Nanobody mutants against an Enterobacterales virion structural protein

A lysine stands among the hydrophobic side chains of a sheet, with acidic residues nearby. It marks the site on the target, a virion structural protein from Enterobacterales. Nothing here is measured: every structure and effect is a computer prediction.

Target sequence: MSSAPFDINLVVERLRAIDPQPFSQVGTIVEYGKVTDLSGFAMPGAYVLMGPERGTPGNGSRAQVAEAVIGVAISVRNYGQGAEGLTHQVNPLISTVREHLIGWVPNKFCTTGIQWVKGDVLDYDAGTLVWMDVFMVNHVIGGMRCKK

Starting nanobody: QVQLVETGGGLVQPGGSLRLSCTASGFTFSNAGMRWVRQAPGKGLEWLSGIYARGGGTTYADSVKGRFTISRDNAKNTLYLQMNSLQPDDTAVYFCAARSVESILEFPEDDDYGYWGQGTQVTVSS

Here is the predicted structure of the unmutated complex.
Amino acid sequence: MSSAPFDINLVVERLRAIDPQPFSQVGTIVEYGKVTDLSGFAMPGAYVLMGPERGTPGNGSRAQVAEAVIGVAISVRNYGQGAEGLTHQVNPLISTVREHLIGWVPNKFCTTGIQWVKGDVLDYDAGTLVWMDVFMVNHVIGGMRCKK
Amino acid sequence: QVQLVETGGGLVQPGGSLRLSCTASGFTFSNAGMRWVRQAPGKGLEWLSGIYARGGGTTYADSVKGRFTISRDNAKNTLYLQMNSLQPDDTAVYFCAARSVESILEFPEDDDYGYWGQGTQVTVSS
Repeated sequence: MSSAPFDINLVVERLRAIDPQPFSQVGTIVEYGKVTDLSGFAMPGAYVLMGPERGTPGNGSRAQVAEAVIGVAISVRNYGQGAEGLTHQVNPLISTVREHLIGWVPNKFCTTGIQWVKGDVLDYDAGTLVWMDVFMVNHVIGGMRCKK
Repeated sequence: QVQLVETGGGLVQPGGSLRLSCTASGFTFSNAGMRWVRQAPGKGLEWLSGIYARGGGTTYADSVKGRFTISRDNAKNTLYLQMNSLQPDDTAVYFCAARSVESILEFPEDDDYGYWGQGTQVTVSS
């Protein structure tokens, strides 16, 4: 049993295993908050972010459910058509990510499959659009077992 | 501490113009999407315009499209709303608001509309 925060590398590996692979890069987003312009994103790219976690009050057992928020940022080339051009370029990528994550149970410590919460355009310019999808997952954490 | 401070409101005659400013501090301005919202007397909040963070794309409500222009100056941490062809029904308190990446990643019931200013009064009177 792991009591660490939800391991977003499980999501990275899930997205990296998509066949055929639609993204030129799949990674994590420690880096998104440091991006000063959009030219640094791969086209198309997928970047997994760790959001907050919180505990669900338990029944006094040594096991507790933690709820974790996960982001997936999808970057695509914006061919200068603004928001109206987005649907044709990014929608297939959004659909692929949702199909591979919704209902998927990442490991035996997850009590539910991953669930989609919301999505929106996070940023765009004349050359790049970034879409953010937000998901939730529940996983079990616990106190140290008594060995006797 | 996050602060958003609106200025530039006041009394203007119908057909006139005003430029609102919103000065931000306490967060990385260039990482936040910004928007303008107003509240007319006795009415709910009305979203007017938004501008995305890094790319600068803009959106407008139909009620102000063609009359209002949103812009930002990231070097000055300032958001602007140029309002032209003002009419009496534009009378309202005008608020700026910011939403960052951290805001979008909140839990669903804690999903906020970001940080908000105190508002500035615009009165259009004949």

Numbering runs sequentially along each chain, not by an antibody scheme. The binder's CDR3 lies across that lysine, target Lys118, while CDR2 meets target Asp123 and Tyr124. Each mutant is compared with the reference, the best design so far, and its mutations carry forward only if it becomes the reference.

Is glycine 57 to alanine, with glutamate 106 to arginine, predicted to strengthen or weaken binding? To strengthen it, making this the reference. Ala57 rests against target Tyr124, which glycine only grazes. Arg106 makes little contact, and Asp112 replaces Asp111 as the binder's salt-bridge partner for target Lys118. Either mutation could be responsible.

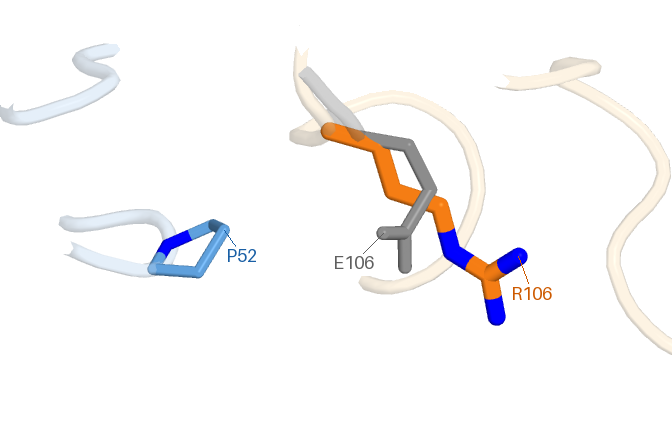
Glutamate 106 (gray) to arginine (orange), with target Pro52 (blue). Each close-up shows one of several predicted models, with close polar atoms joined by dashes; the text counts only contacts that most of the models share.

Does alanine 53 to serine, with arginine 99 to leucine, hurt predicted binding? Yes, it does. Ser53 adds hydrogen bonding to target Asp123, but Leu99 loses arginine's salt bridge to target Asp120 and hydrogen bond to the Val121 backbone. Binder Arg35 picks up Asp120, apparently without making up the difference.

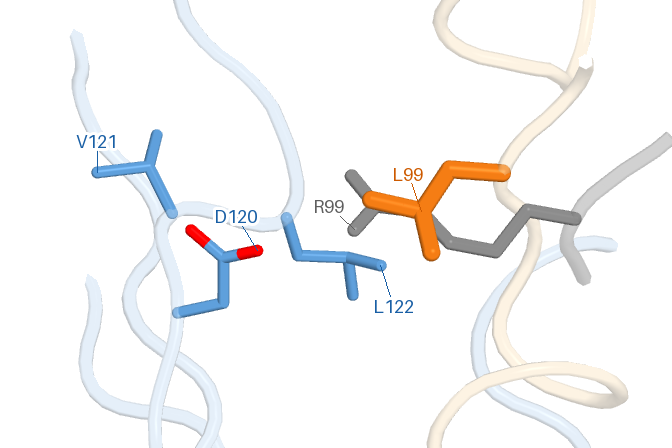
Arginine 99 to leucine, with target Asp120, Val121 and Leu122.

What should we expect from tyrosine 52 to tryptophan, arginine 106 to asparagine and aspartate 112 to glycine? Probably weaker predicted binding. Trp52 keeps most of tyrosine's packing but loses target Leu122, and Asn106 stays peripheral. Gly112 cannot form a salt bridge with target Lys118, which may contribute.

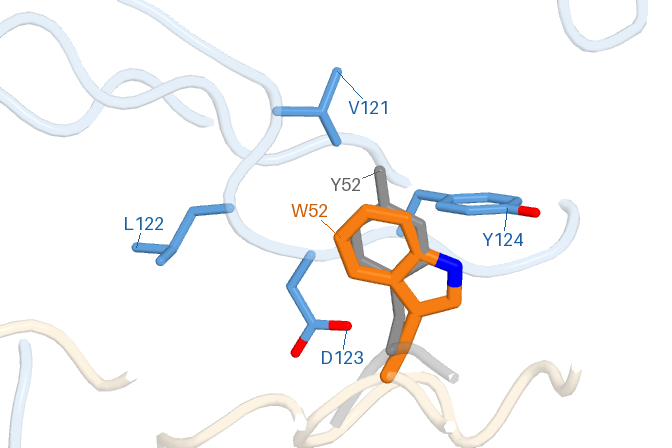
Tyrosine 52 to tryptophan, with target Val121 through Tyr124.

Are valine 101 to tryptophan and arginine 106 to tryptophan predicted to strengthen or weaken binding? To weaken it. Trp101 reaches beyond target Tyr32 and Leu122 to Ile29, Leu49 and Met132, and Trp106 settles on target Pro52. However, binder Ile104 loses its backbone hydrogen bond to target Lys118, suggesting that the bulky rings displace the loop.

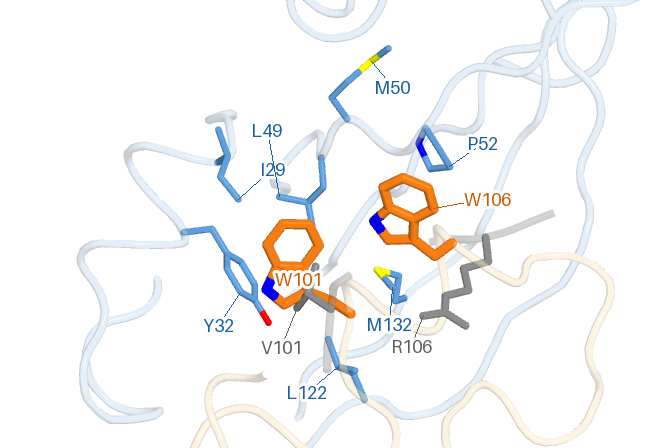
Valine 101 and arginine 106 to tryptophan, with target Tyr32, Leu49, Pro52 and Leu122.

Does tyrosine 52 to valine, with arginine 54 to isoleucine, hurt predicted binding? Yes, severely. In the reference, Tyr52 covers target Val121 through Tyr124, and binder Arg54 lies along target Thr36 through Leu38. The mutant cannot be placed reliably on the target, so its contacts offer no explanation.

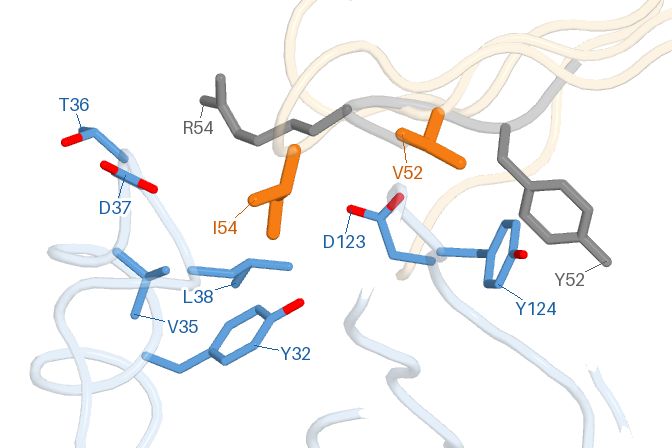
Tyrosine 52 to valine and arginine 54 to isoleucine, with target Thr36, Leu38, Asp123 and Tyr124.

What would alanine 57 to leucine and phenylalanine 107 to proline do? They are expected to weaken binding. Leu57 still meets target Tyr124. Pro107 retains target Arg54 but gives up the aromatic ring's contacts with Pro52, Glu53, Val69 and Met136. Proline may also constrain the loop unfavorably.

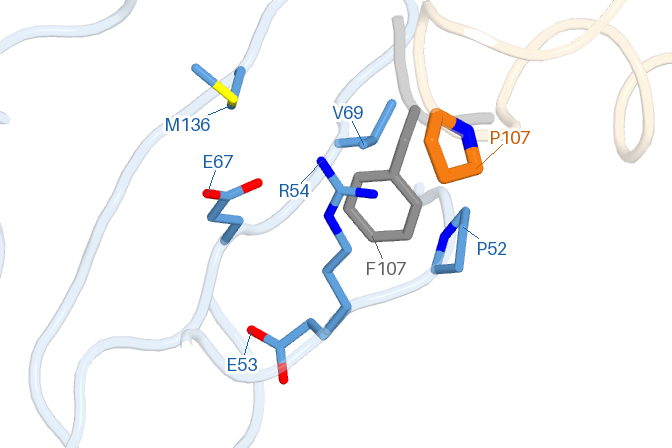
Phenylalanine 107 to proline, with target Pro52, Arg54, Val69 and Met136.

Are serine 30 to asparagine, valine 101 to alanine and glutamate 109 to tyrosine predicted to strengthen or weaken binding? To strengthen it, and this mutant becomes the reference. Position 109 trades a salt bridge with target Arg54 for a hydrogen bond to Glu67 and packing against Glu67 and Val117. That exchange is a plausible but unisolated cause, since Ala101 loses packing and position 30 has no lasting target contact.

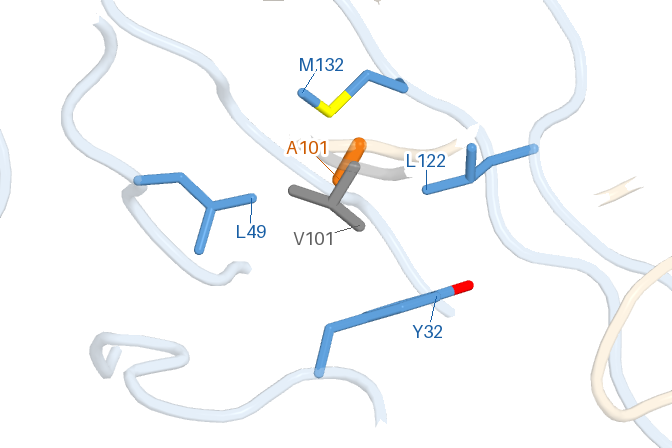
Valine 101 to alanine, with target Tyr32, Leu49, Leu122 and Met132.

Does alanine 101 to valine, with tyrosine 109 to glutamate, hurt predicted binding? Yes. Val101 regains target Tyr32, while Glu109 leaves target Glu67 and Val117 for the old salt bridge. Binder Asn30 remains, so it cannot alone account for the preceding gain.

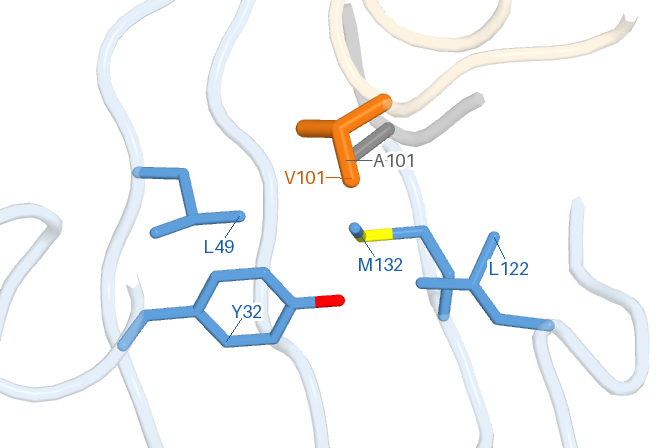
Alanine 101 to valine, with target Tyr32, Leu49, Leu122 and Met132.

How should tyrosine 52 to valine and tyrosine 109 to phenylalanine affect binding? The prediction is that it weakens. The smaller Val52 holds only target Tyr124. Phe109 lies against target Val117 and Met136 but has no hydroxyl to offer Glu67. Both losses may matter.

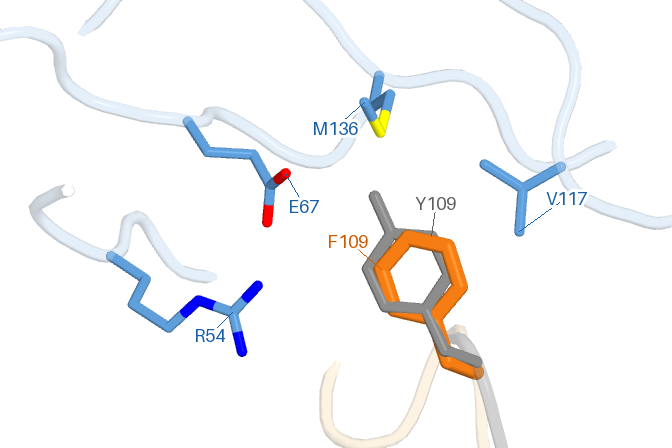
Tyrosine 109 to phenylalanine, with target Arg54, Glu67, Val117 and Met136.

Is serine 100 to threonine, with alanine 101 to valine, predicted to strengthen or weaken binding? To strengthen it, giving a new reference. Thr100 loses serine's faint contact with target Leu122, but Val101 reaches target Tyr32. Binder Arg99 gains a hydrogen bond to the target Leu122 backbone, and binder Asp112 pairs with target Lys118, though close to the like-charged Asp120. The branched side chains may help seat the loop.

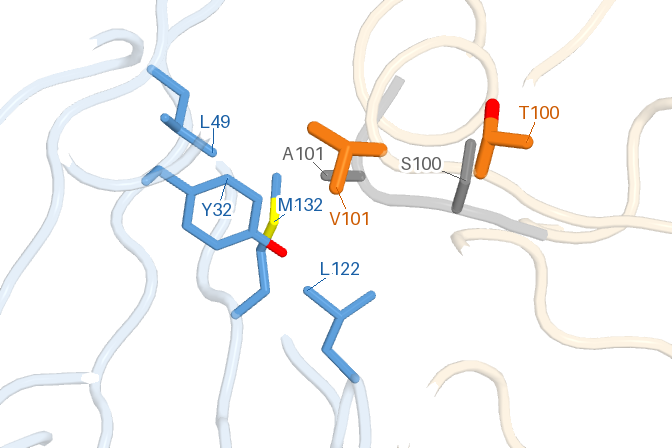
Serine 100 to threonine and alanine 101 to valine, with target Tyr32 and Leu122.

Does arginine 99 to isoleucine, with tyrosine 109 to histidine, hurt predicted binding? Yes, greatly. Ile99 abandons target Asp120, Val121 and Leu122, while His109 touches target Val117 and Met136 without bonding to Glu67. Losing polar anchors in separate parts of CDR3 could explain the large drop.

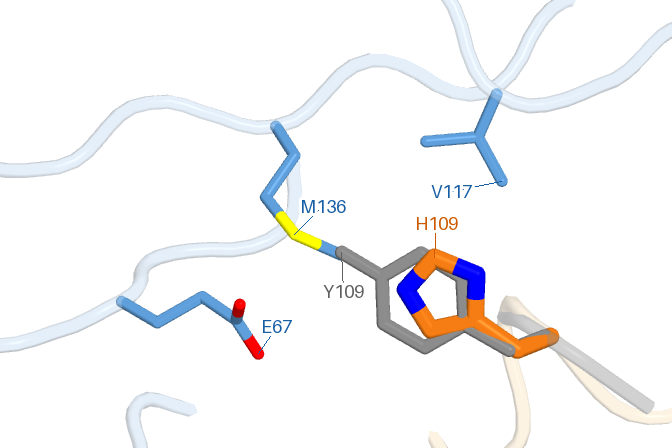
Tyrosine 109 to histidine, with target Glu67, Val117 and Met136.

What should we expect from tyrosine 52 to tryptophan and arginine 54 to phenylalanine? Much weaker predicted binding. Trp52 keeps tyrosine's partners, and Phe54 spreads from target Leu38 onto Thr36, Asp37 and Asp123. Yet binder Gly55 loses its backbone hydrogen bond to target Asp123, and CDR3 loses polar contacts too. The rings may fit at the expense of backbone alignment.

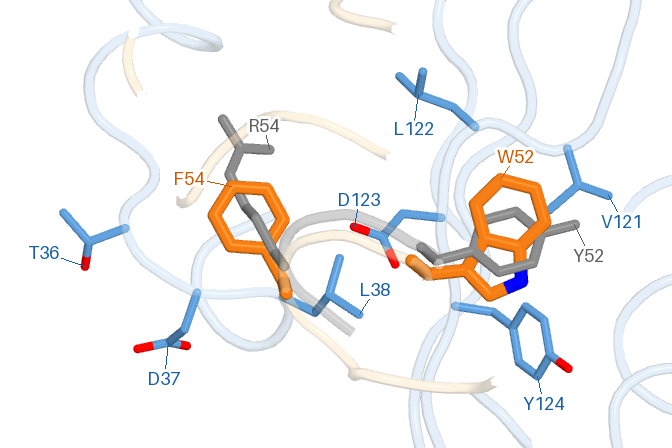
Tyrosine 52 to tryptophan and arginine 54 to phenylalanine, with target Leu38, Asp123 and Tyr124.

Are arginine 54 to glutamine and phenylalanine 107 to methionine predicted to strengthen or weaken binding? Neither; it stays about the same, and the reference stands. Gln54 leans on target Thr36 instead of Leu38. The backbone hydrogen bonds from position 54 to target Asp123 and from 107 to target Lys118 survive, which may explain the tolerance.

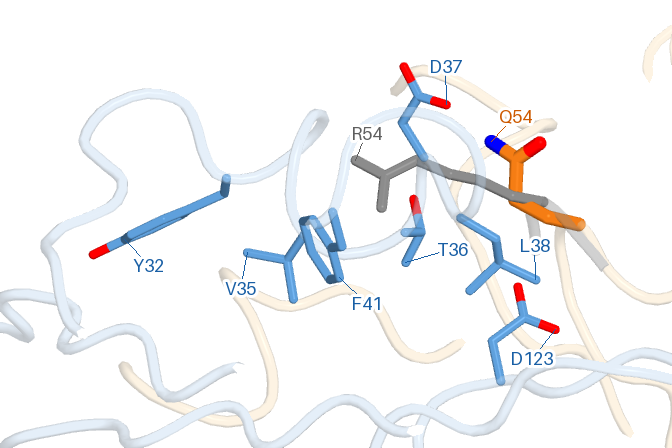
Arginine 54 to glutamine, with target Thr36, Leu38 and Asp123.

Does alanine 53 to arginine, with arginine 99 to glutamate, hurt predicted binding? Yes, by a wide margin. Arg53 reaches target Thr36, Leu122 and Asp123, where alanine makes little contact, but neighboring backbone bonds to Asp123 disappear. Glu99 disengages, plausibly repelled by target Asp120, arginine's former partner.

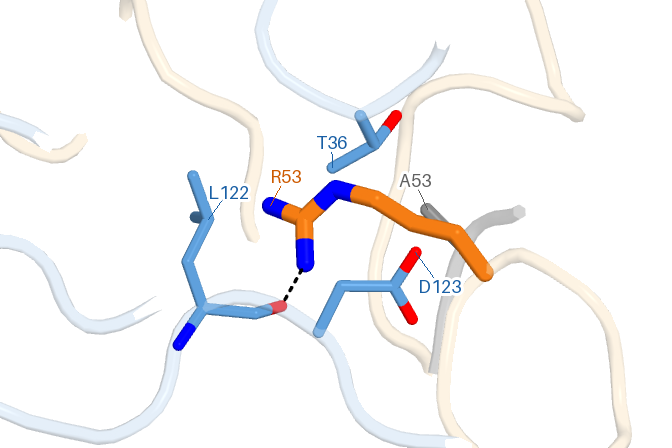
Alanine 53 to arginine, with target Thr36, Leu122 and Asp123.

What would phenylalanine 107 to leucine and tyrosine 109 to phenylalanine do? They are expected to weaken binding sharply. Leu107 touches target Lys118 but loses the backbone hydrogen bond. Phe109 no longer bonds to target Glu67 and moves from Val117 toward Pro52, while binder Leu105 leaves target Met132 and Val134. These modest chemical changes appear to rearrange the loop.

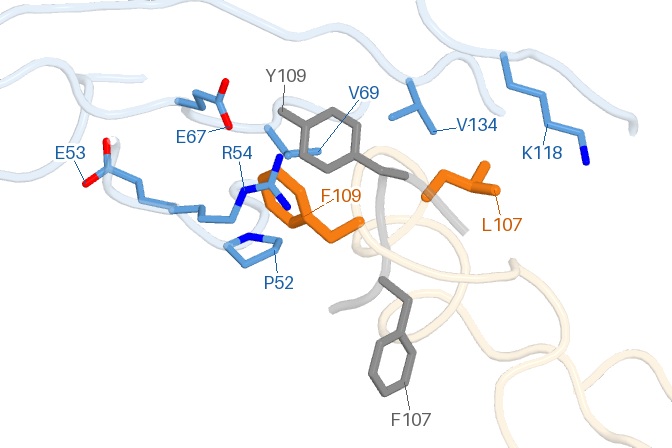
Phenylalanine 107 to leucine and tyrosine 109 to phenylalanine, with the old binder overlaid on the new pose, near target Pro52, Glu67 and Lys118.

Is alanine 57 to phenylalanine, with arginine 106 to lysine, predicted to strengthen or weaken binding? Neither, so the reference stays. Phe57 extends from target Tyr124 to Asp125, and Lys106 remains marginal. Lost backbone bonds between CDR2 and target Asp123 may offset the added packing.

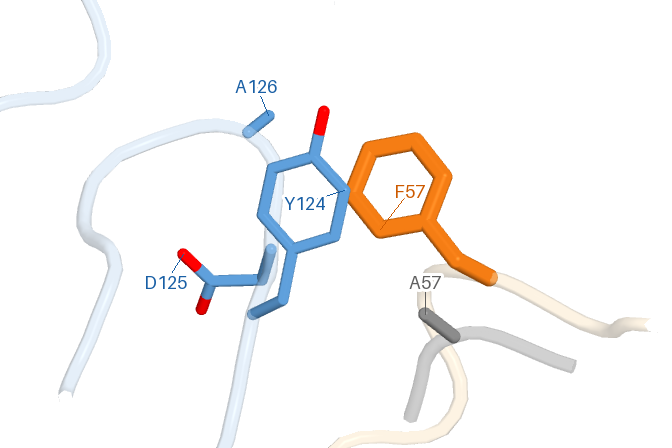
Alanine 57 to phenylalanine, with target Tyr124, Asp125 and Ala126.

The best design overall differs from the start by Asn30, Ala57, Thr100, Arg106 and Tyr109. It ranks far above the start in predicted binding, with moderate confidence in the modelled interface.

Its sequence: QVQLVETGGGLVQPGGSLRLSCTASGFTFNNAGMRWVRQAPGKGLEWLSGIYARGGATTYADSVKGRFTISRDNAKNTLYLQMNSLQPDDTAVYFCAARTVESILRFPYDDDYGYWGQGTQVTVSS

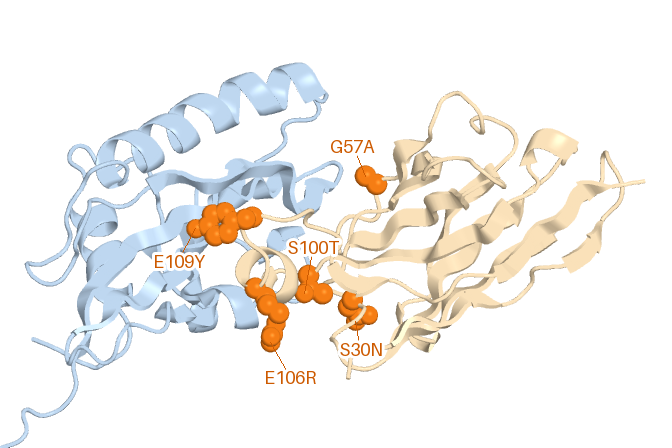
The final complex, with the target pale blue, the binder pale orange and side chains that differ from the start as orange spheres.

What does this target want from a binder? In CDR3, the predictions favor arginine at 99 for target Asp120 and the adjoining backbone, tyrosine at 109 for target Glu67 and Val117, and an acidic residue at 112 for target Lys118. Between them, the moderately sized hydrophobic Val101 and Leu105 cover target Tyr32 and the sheet. In CDR2, they favor tyrosine at 52 along target Val121 through Tyr124, with the binder backbone at 54 and 55 bonded to target Asp123.

Some variation is tolerated: glutamine at 54 with methionine at 107, or phenylalanine at 57 with lysine at 106. The predictions disfavor replacing binder Tyr52, Arg99 or Tyr109, as well as mutants with hydrophobic residues at 54, tryptophans at 101 and 106, or proline or leucine at 107. Because the mutations come in groups, each single-position preference remains an inference.